# Substitutions at the interface of a nanobody with ribosomal protein uL23

The target is uL23, a protein of the large ribosomal subunit of Lactobacillus acidophilus. The site considered here brings together its N-terminal segment, neighboring helix and strand residues, and its C-terminal tail.

Target sequence: MDARDIILRPVITEKSTNLMDDKKYTFDVLLTATKTQVRNAVEEIFDVKVKSVNIMNVRGKDKRVGRYTGKTARRRKAIVALTDDSNDIKIFQENTEDNK

Starting nanobody (VHH) sequence: EVQLVESGGGLVQPGGSLRLSCAASGRSFIYDALAWYRQAPGKGRELVAGITWLGSTKYADSVKGRFTISRDNAKNTLYLQMNSLRPEDTAVYYCAADEEPRHFLDDDPDGEYDYWGQGTLVTVSS

The two are predicted to dock like this:
């Protein structure tokens, strides 16, 4: 399984953005991803050193399209903490004003 | 209002080329999985090509080597370069975006994609 297949997207929220100051980065990952798979993928893709990985499974949310309601699928999220001597993962933000 | 608007469709002869564009607005799509789907008359919708936020791509076997998907995050725009077009490529082409992908570039014709454009018609005919 390729490293880029495991990391589906970064999670950019006010909480996750605040965690970046502490060298913690939040991603949506495959529903089957293990901590080891996430660690290896993040280190390979971003050339960083991972200290720890915390995995969370998030239930689906209601989604409305016109007059009908459906649910989004379940999500698996990983909070990846980098070691103090690691490079930052900075490819998420080229400019602090862009995605808020 | 979040919108995806396709352009670049038209009538072209076999062997010709077209470049489709999908202009996205209302939010940034730089972290979304993006895809082109197409639907020929009387047939189901099928994945043509997809691209992840990290630039990984997937192509339908029928278009490999002829079509190239790309994205320009600065312009919030998705592209499909279509070369060596064939009559069987005739379809309405749809741009799609998945804000919360669960799988690597799903090829499900019903789509897990959150946003869809209205489509642009490509006709390949002599």
């Amino acid at each position: 399984m390729d490293a880029r297949d495991i990391i589906l997207r970064p999670v950019i929220t006010e909480k996750s953005t605040n965690l970046m100051d502490d060298k913690k980065y939040t991603f949506d990952v495959l529903l089957t991803a293990t901590k080891t798979q996430v660690r290896n993928a993040v280190e390979e893709i971003f050339d960083v050193k991972v200290k720890s990985v915390n995995i969370m499974n998030v239930r689906g949310k209601d989604k409305r399209v016109g007059r009908y309601t459906g649910k989004t699928a379940r999500r698996r999220k990983a909070i990846v903490a980098l070691t103090d001597d690691s490079n930052d993962i900075k490819i998420f933000q080229e400019n602090t004003e862009d995605n808020k | 209002e979040v919108q995806l608007v396709e352009s670049g469709g038209g009538l072209v002869q076999p062997g010709g080329s077209l470049r489709l564009s999908c202009a996205a607005s209302g939010r940034s799509f730089i972290y979304d999985a993006l895809a082109w789907y197409r639907q020929a008359p009387g047939k189901g919708r099928e994945l043509v090509a997809g691209i992840t936020w990290l630039g990984s791509t997937k192509y339908a076997d029928s278009v490999k080597g002829r079509f190239t998907i790309s994205r320009d995050n600065a312009k919030n725009t998705l592209y499909l370069q279509m070369n060596s077009l064939r009559p069987e490529d005739t379809a309405v082409y749809y741009c799609a975006a998945d804000e919360e992908p669960r799988h690597f570039l799903d090829d499900d014709p019903d789509g897990e994609y959150d946003y869809w454009g209205q489509g642009t018609l490509v006709t390949v005919s002599s």

All structures and binding effects described here are computed, and none is measured. Numbering is sequential along each chain and follows no antibody scheme. Each step makes substitutions in the current lead, meaning the best binder so far, and only those predicted to improve on it are carried forward.

## CDR1 and CDR3 along the target's N-terminal strand and tail

Step 1 makes Y31F in CDR1. The starting design has no reliably modelled pose, so no contacts can be assigned to the tyrosine. Once Y31F is adopted, the binder is predicted to bind more tightly, and the variant becomes the current lead. The phenylalanine rests against target R9, P10, I91 and F92. This largely nonpolar patch plausibly suits an aromatic ring, although the contacts do not show why removing the hydroxyl helps.

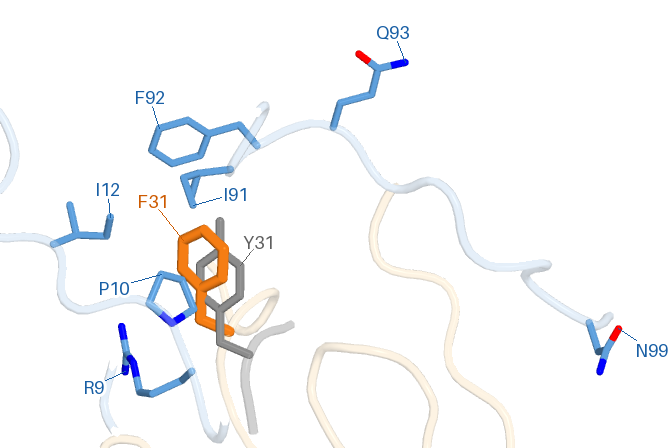
Y31F, with the old side chain in gray, the new one in orange, and target residues including R9, P10, I91 and F92 in blue. Only one of the repeated predictions is pictured each time, with dashes for its possible hydrogen bonds; the description keeps to bonds found in a majority of the models.

Step 2 makes P101E in CDR3, where the proline lies against target L8 and R9. The predicted effect is strongly unfavorable, and proline stays. The variant cannot be placed on the target with confidence. Glutamate probably sacrifices both a compact nonpolar contact and the backbone restraint that shapes the loop.

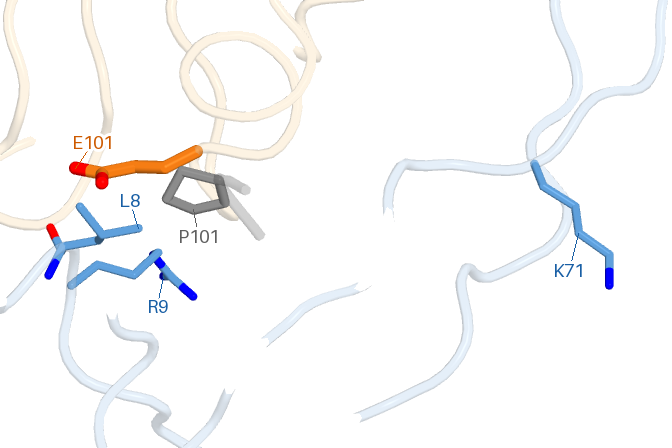
P101E beside target L8, R9 and K71.

Step 3 makes I30R in CDR1, replacing an isoleucine that only grazes target F92. For this binder, I30R is predicted to be binding-neutral and is not retained. The arginine hydrogen-bonds to the backbone of target I91, and binder D114 gains a salt bridge with target K63. The cost of taking these polar groups out of water may offset their new interactions.

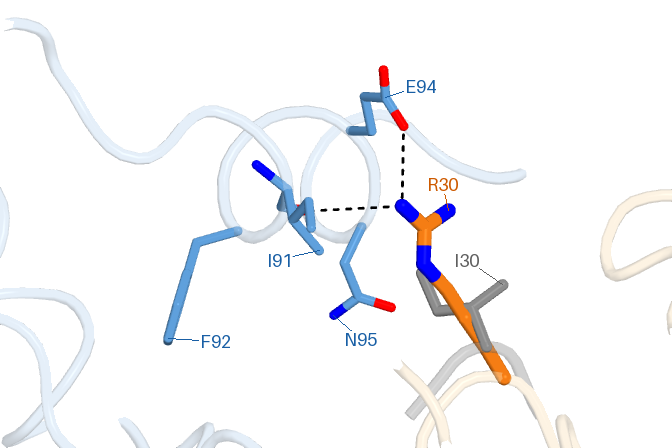
I30R beside target I91, F92, E94 and N95.

## CDR2 against the target's helices

Step 4 makes S56E in CDR2, where the serine hydrogen-bonds to target D5. Engineered into the current lead, the substitution greatly loosens predicted binding and is dropped. No dependable pose emerges. A likely cause is that a small hydrogen-bond donor gives way to a longer, negatively charged side chain facing an aspartate.

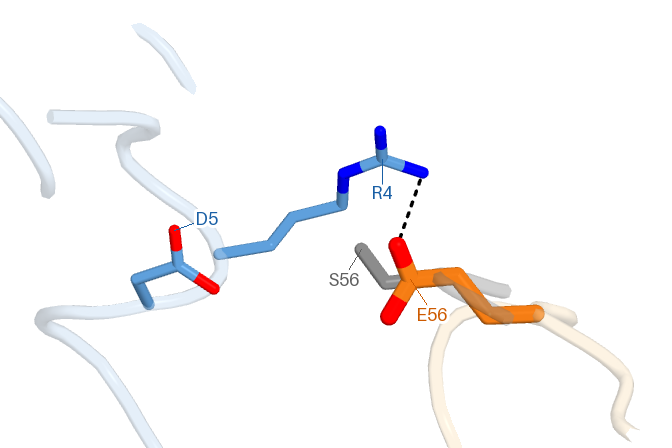
S56E beside target R4 and D5.

Step 5 makes L54R+G111E. Binder L54 lies against target R4 and I45 and hydrogen-bonds to R4 through its backbone, while G111 in CDR3 has no persistent contact. In the model, the variant binds far less strongly than the current lead, and neither substitution is kept. Its placement is uncertain. Arginine could be repelled by target R4 and poorly matched to I45, but the effects of the substitutions cannot be separated.

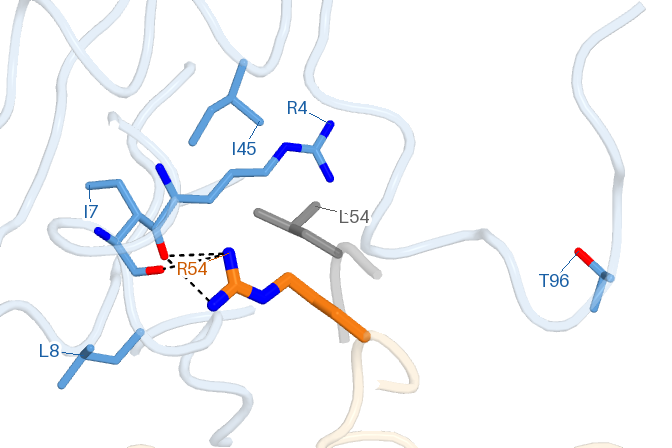
L54R beside target R4, I7, L8 and I45.

Step 6 makes G55F in CDR2, at a glycine in marginal contact with target R4. For G55F, the computed verdict is favorable, and the variant becomes the current lead. The phenylalanine also just brushes target R4, so the contacts leave the gain unexplained. Replacing a flexible glycine may help to order the loop.

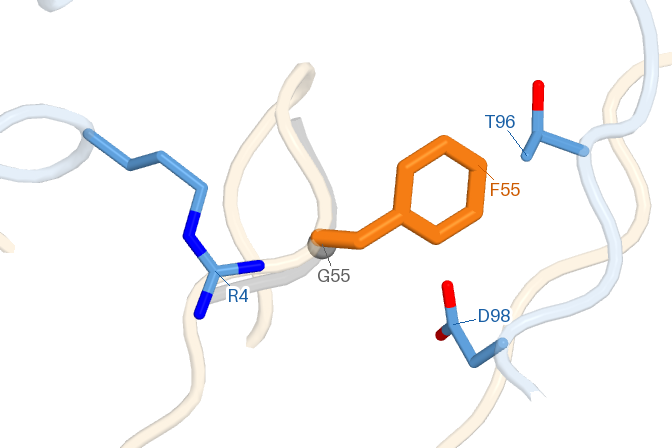
G55F beside target R4, T96 and D98.

Step 7 makes L54T. The leucine now nestles against target R4, I45 and F46, still with its backbone hydrogen bond to R4. With threonine in place, the binder is predicted to bind much more loosely, so leucine remains. The model no longer settles on a pose. Threonine is shorter and more polar, and probably cannot cover the hydrophobic surface of target I45 and F46.

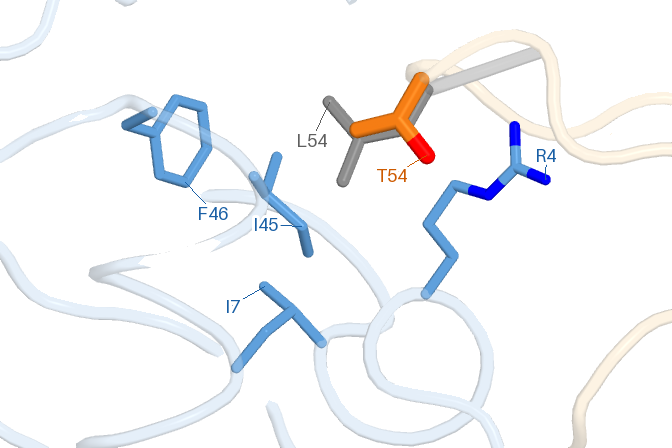
L54T beside target R4, I7, I45 and F46.

## The nonpolar patches and their margins

Step 8 makes I30Y, at an isoleucine with no lasting target contact in the current lead. The modelled effect is unfavorable, and the substitution is set aside. The tyrosine hydrogen-bonds to the backbone of target Q93, but binder W53 loses its contact with target F27. Accommodating the ring near the tail may disturb packing elsewhere.

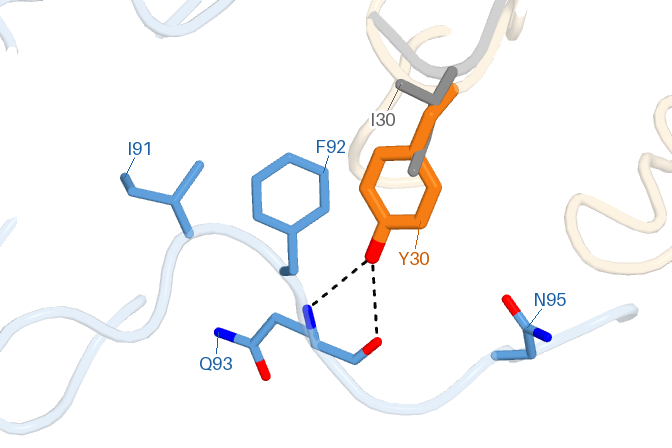
I30Y beside target I91, F92, Q93 and N95.

Step 9 makes L54I, exchanging the leucine that meets target R4, I45 and F46 for its isomer. For this binder, L54I is predicted to hinder binding and is not kept. Isoleucine preserves the backbone hydrogen bond and the contacts with target R4 and I45, but misses F46. Because hydrophobicity hardly changes, the position of the side-chain branch appears to matter.

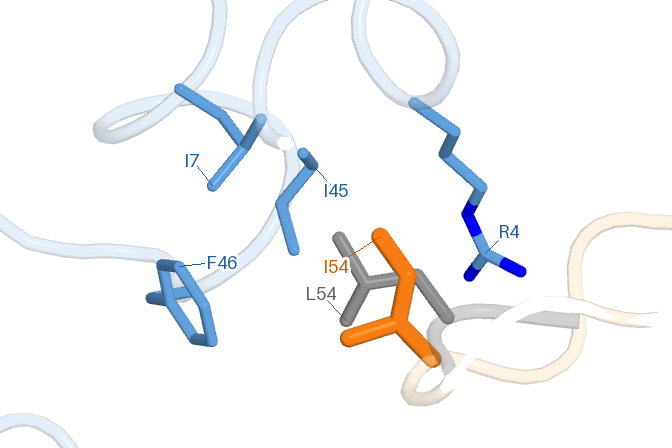
L54I beside target R4, I7, I45 and F46.

Step 10 makes F31Y, restoring the original residue where phenylalanine contacts target P10, I91 and F92. Introduced into the current lead, the substitution roughly preserves predicted binding, so phenylalanine stays. The tyrosine lies against target P10, I12 and I91 and hydrogen-bonds to the I91 backbone, perhaps compensating for the lost F92 contact. The advantage of phenylalanine in step 1 thus seems to depend on context, since either ring serves with binder F55 present.

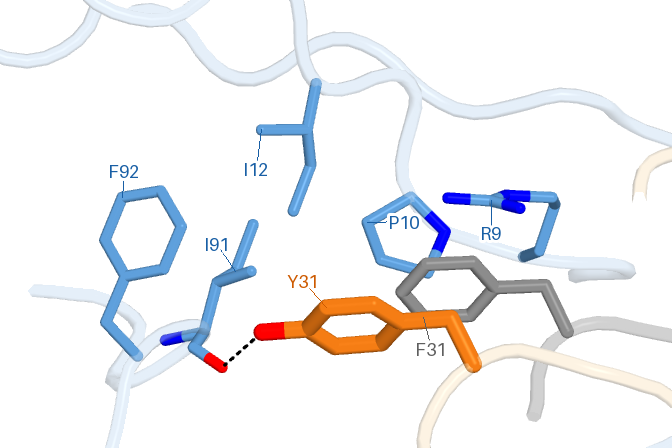
F31Y beside target P10, I12, I91 and F92.

Step 11 makes P109W, at a CDR3 proline that does not consistently touch the target. The variant is expected to bind less strongly than the current lead and is discarded. The tryptophan finds no stable partner either, but the binder shifts and its F55 meets target N99. The penalty is probably indirect, perhaps arising from an altered CDR3 conformation.

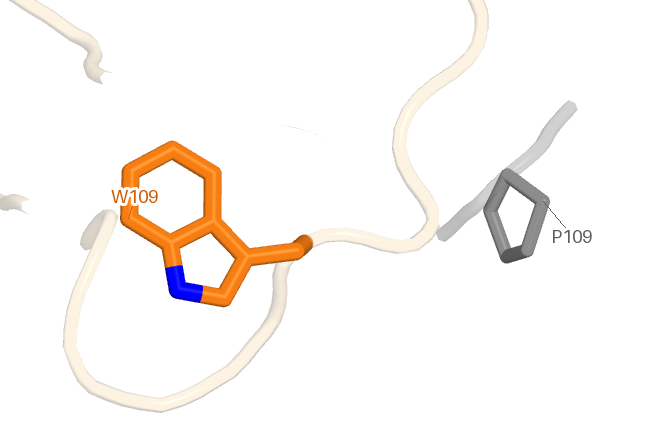
P109W, with the old binder superimposed on the new pose and no target residue near enough to draw.

Step 12 makes L54N, at the leucine seated on target R4, I45 and F46. The predicted verdict on L54N is strongly unfavorable, and leucine is retained. The variant has no well-defined pose. Asparagine branches at the same carbon as leucine but ends in a polar amide. Together with the other replacements here, this suggests that the position needs both the shape and the nonpolar character of leucine.

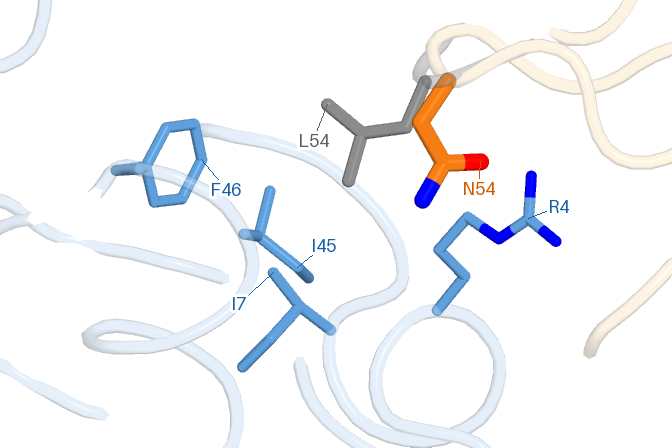
L54N beside target R4, I7, I45 and F46.

Step 13 makes I30R+F104L. Binder I30 has no regular partner, and F104 in CDR3 rests against target D5. Once the pair is adopted, the binder is predicted to bind more tightly, and both substitutions enter the current lead. The arginine hydrogen-bonds to the backbone of target I91 and Q93 and lies along F92 and E94. The leucine keeps the contact with target D5 and adds target L30.

Better anchoring of the tail and added nonpolar packing could each contribute. I30R alone is neutral in the earlier background of step 3, but F104L is not examined alone, so neither can take sole credit.

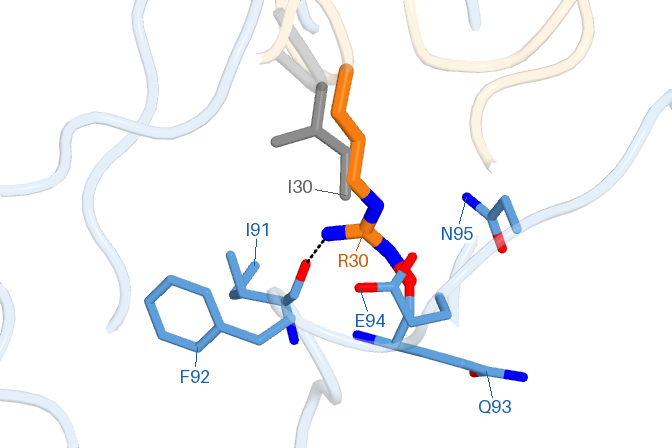
I30R beside target I91, F92, Q93 and E94.

## Around target R9 and R75

Step 14 makes F31T+E100D. Binder F31 touches target P10 and I91, while E100 in CDR3 engages target R75 through packing, a salt bridge and a backbone hydrogen bond. The computed effect is strongly unfavorable, and the pair is rejected. No trustworthy pose remains. Removing the aromatic ring and shortening the acid may weaken separate parts of the interface at once.

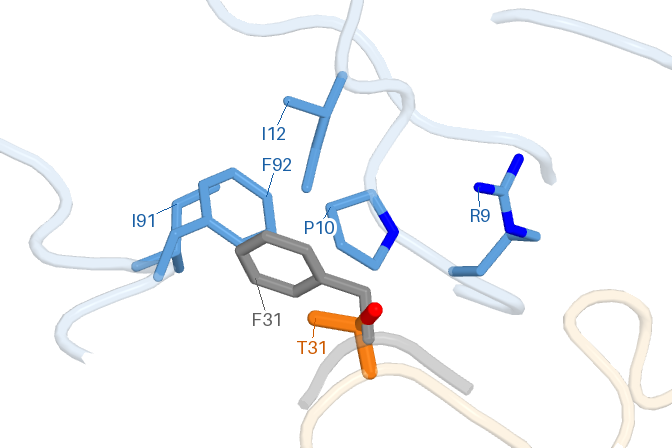
F31T beside target R9, P10, I91 and F92.

Step 15 makes E100D alone, at the same glutamate paired with target R75. For this binder, E100D is predicted to hinder binding and is not carried forward. Aspartate keeps the salt bridge but loses the packing and the backbone hydrogen bond. The binder moves, so that its W53 meets target L8 and its R102 hydrogen-bonds to the backbone of target R74. Binder E99 trades a backbone hydrogen bond to target R9 for packing, binder P101 leaves R9, and binder L54 loses its bond to target R4.

The shorter acid may hold its charge partner only at the expense of the surrounding fit. The loss is smaller than in step 14, suggesting that F31T adds a penalty there.

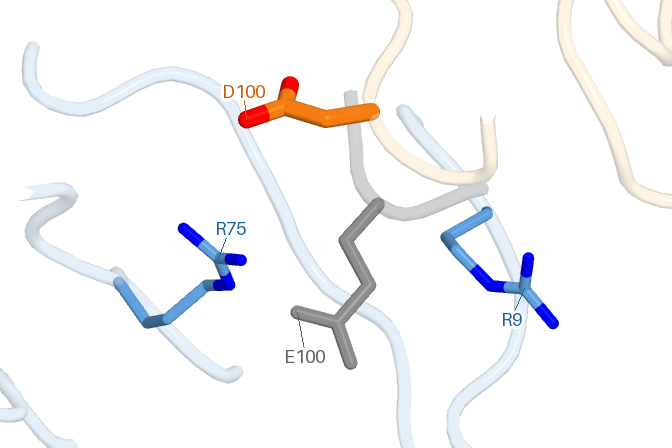
E100D beside target R9 and R75.

Step 16 makes E100G, removing the side chain that pairs with target R75. Built into the current lead, the substitution loosens predicted binding, and glutamate stays. The glycine only skims target R9. In a shifted pose, binder W53 gains target L8, binder P101 exchanges target R9 for D28 and R75, and binder R102 parts from target A73 and R75. Along with E100D, this suggests that the reach and charge of glutamate help to position CDR3.

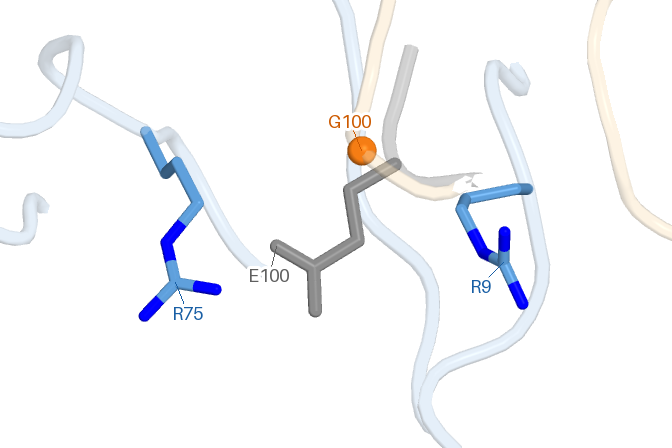
E100G beside target R9 and R75.

Step 17 makes D32F in CDR1, where the aspartate has only a glancing contact with target R9. The variant is predicted to bind more strongly than the current lead and replaces it. The phenylalanine makes no sustained target contact, but binder E100 now also lies against target R9. The benefit may be indirect, with the loss of a nearby negative charge or a change in loop packing letting that glutamate settle.

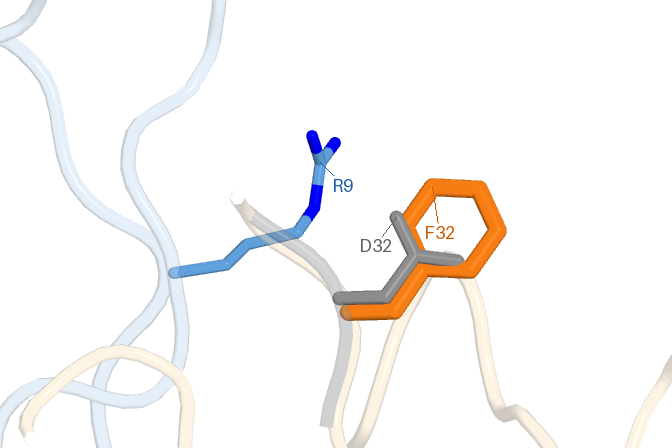
D32F beside target R9.

## CDR2 and CDR1 against the target backbone

Step 18 makes W53M in CDR2. The tryptophan hydrogen-bonds to the backbone of target I7 and L8 and sits among R9, P10, F27 and F46. For W53M, the modelled verdict is strongly unfavorable, and tryptophan is kept. Methionine retains only the packing with target R9 and P10, and binder S56 loses its packing with target R4. The likely reason is that methionine, although hydrophobic, offers neither the broad face nor the NH donor of an indole.

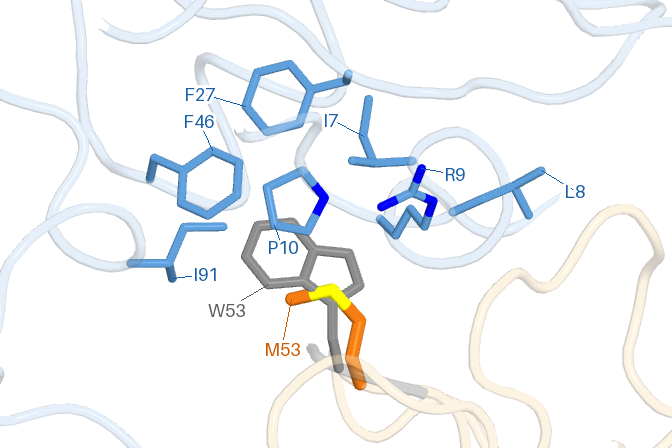
W53M among target I7, L8, R9, P10, F27 and F46.

Step 19 makes R30I+F55G, returning both positions to their starting residues. Binder R30 hydrogen-bonds to the backbone of target I91 and F92 and leans on F92. Binder F55 touches target D98 and makes a backbone hydrogen bond to target R4. With both reversions, the binder is predicted to bind much more loosely, and neither is kept.

Only faint contacts remain, from isoleucine to target F92 and from glycine to target R4. The pose changes, binder W53 loses its hydrogen bonds to target I7 and L8, and binder S56 no longer rests on target R4. Binder R30 and F55 may help to keep CDR2 seated, although their shares are unresolved.

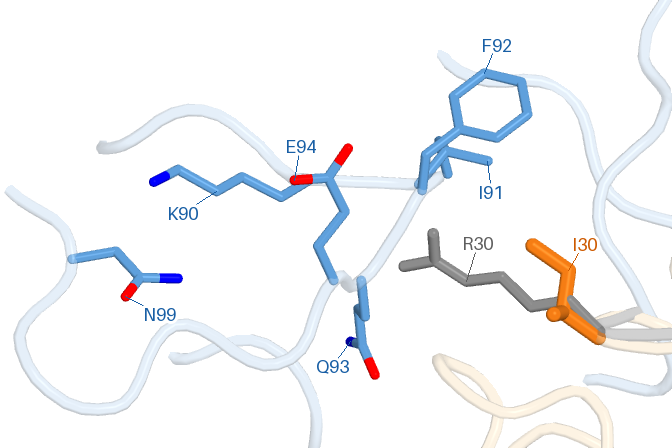
R30I beside target I91, F92, Q93 and E94.

## The interface as a whole

The best design is the lead from step 17, which carries I30R+Y31F+D32F+G55F+F104L. It has a confidently modelled interface and is predicted to bind far better than the starting nanobody.

Final sequence: EVQLVESGGGLVQPGGSLRLSCAASGRSFRFFALAWYRQAPGKGRELVAGITWLFSTKYADSVKGRFTISRDNAKNTLYLQMNSLRPEDTAVYYCAADEEPRHLLDDDPDGEYDYWGQGTLVTVSS

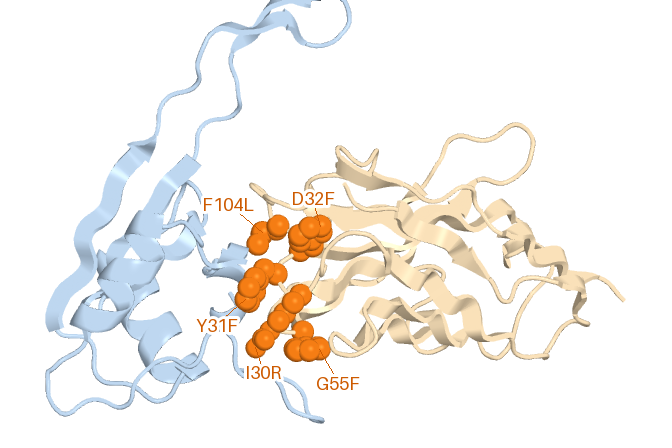
The final complex, with the target in pale blue, the binder in pale orange, and side chains that differ from the start as orange spheres.

The predictions favor a binder that covers the target's nonpolar surface while hydrogen-bonding to its exposed backbone. In CDR2, this means tryptophan at 53 against target I7 to P10, F27 and F46, leucine at 54 against target I45 and F46, and a small donor such as serine at 56 for target D5. Phenylalanine is preferred to glycine at binder position 55. In CDR1, position 31 favors an aromatic ring over target P10 and I91, and position 32 favors phenylalanine over aspartate, apparently indirectly.

In CDR3, the predictions favor glutamate at 100, which forms salt bridges with target R9 and R75 in the final model, and proline at 101 against target L8 and R9. Binder L104, near target D5 and L30, is favored in combination with binder R30 along the target's tail.

The changes to avoid, by the same predictions, are polar or β-branched residues at binder position 54, glutamate at 56 or 101, a shorter side chain at 100, and loss of the indole at 53. Added bulk away from the main contacts is no assured gain, since tyrosine at 30 and tryptophan at 109 each weaken predicted binding.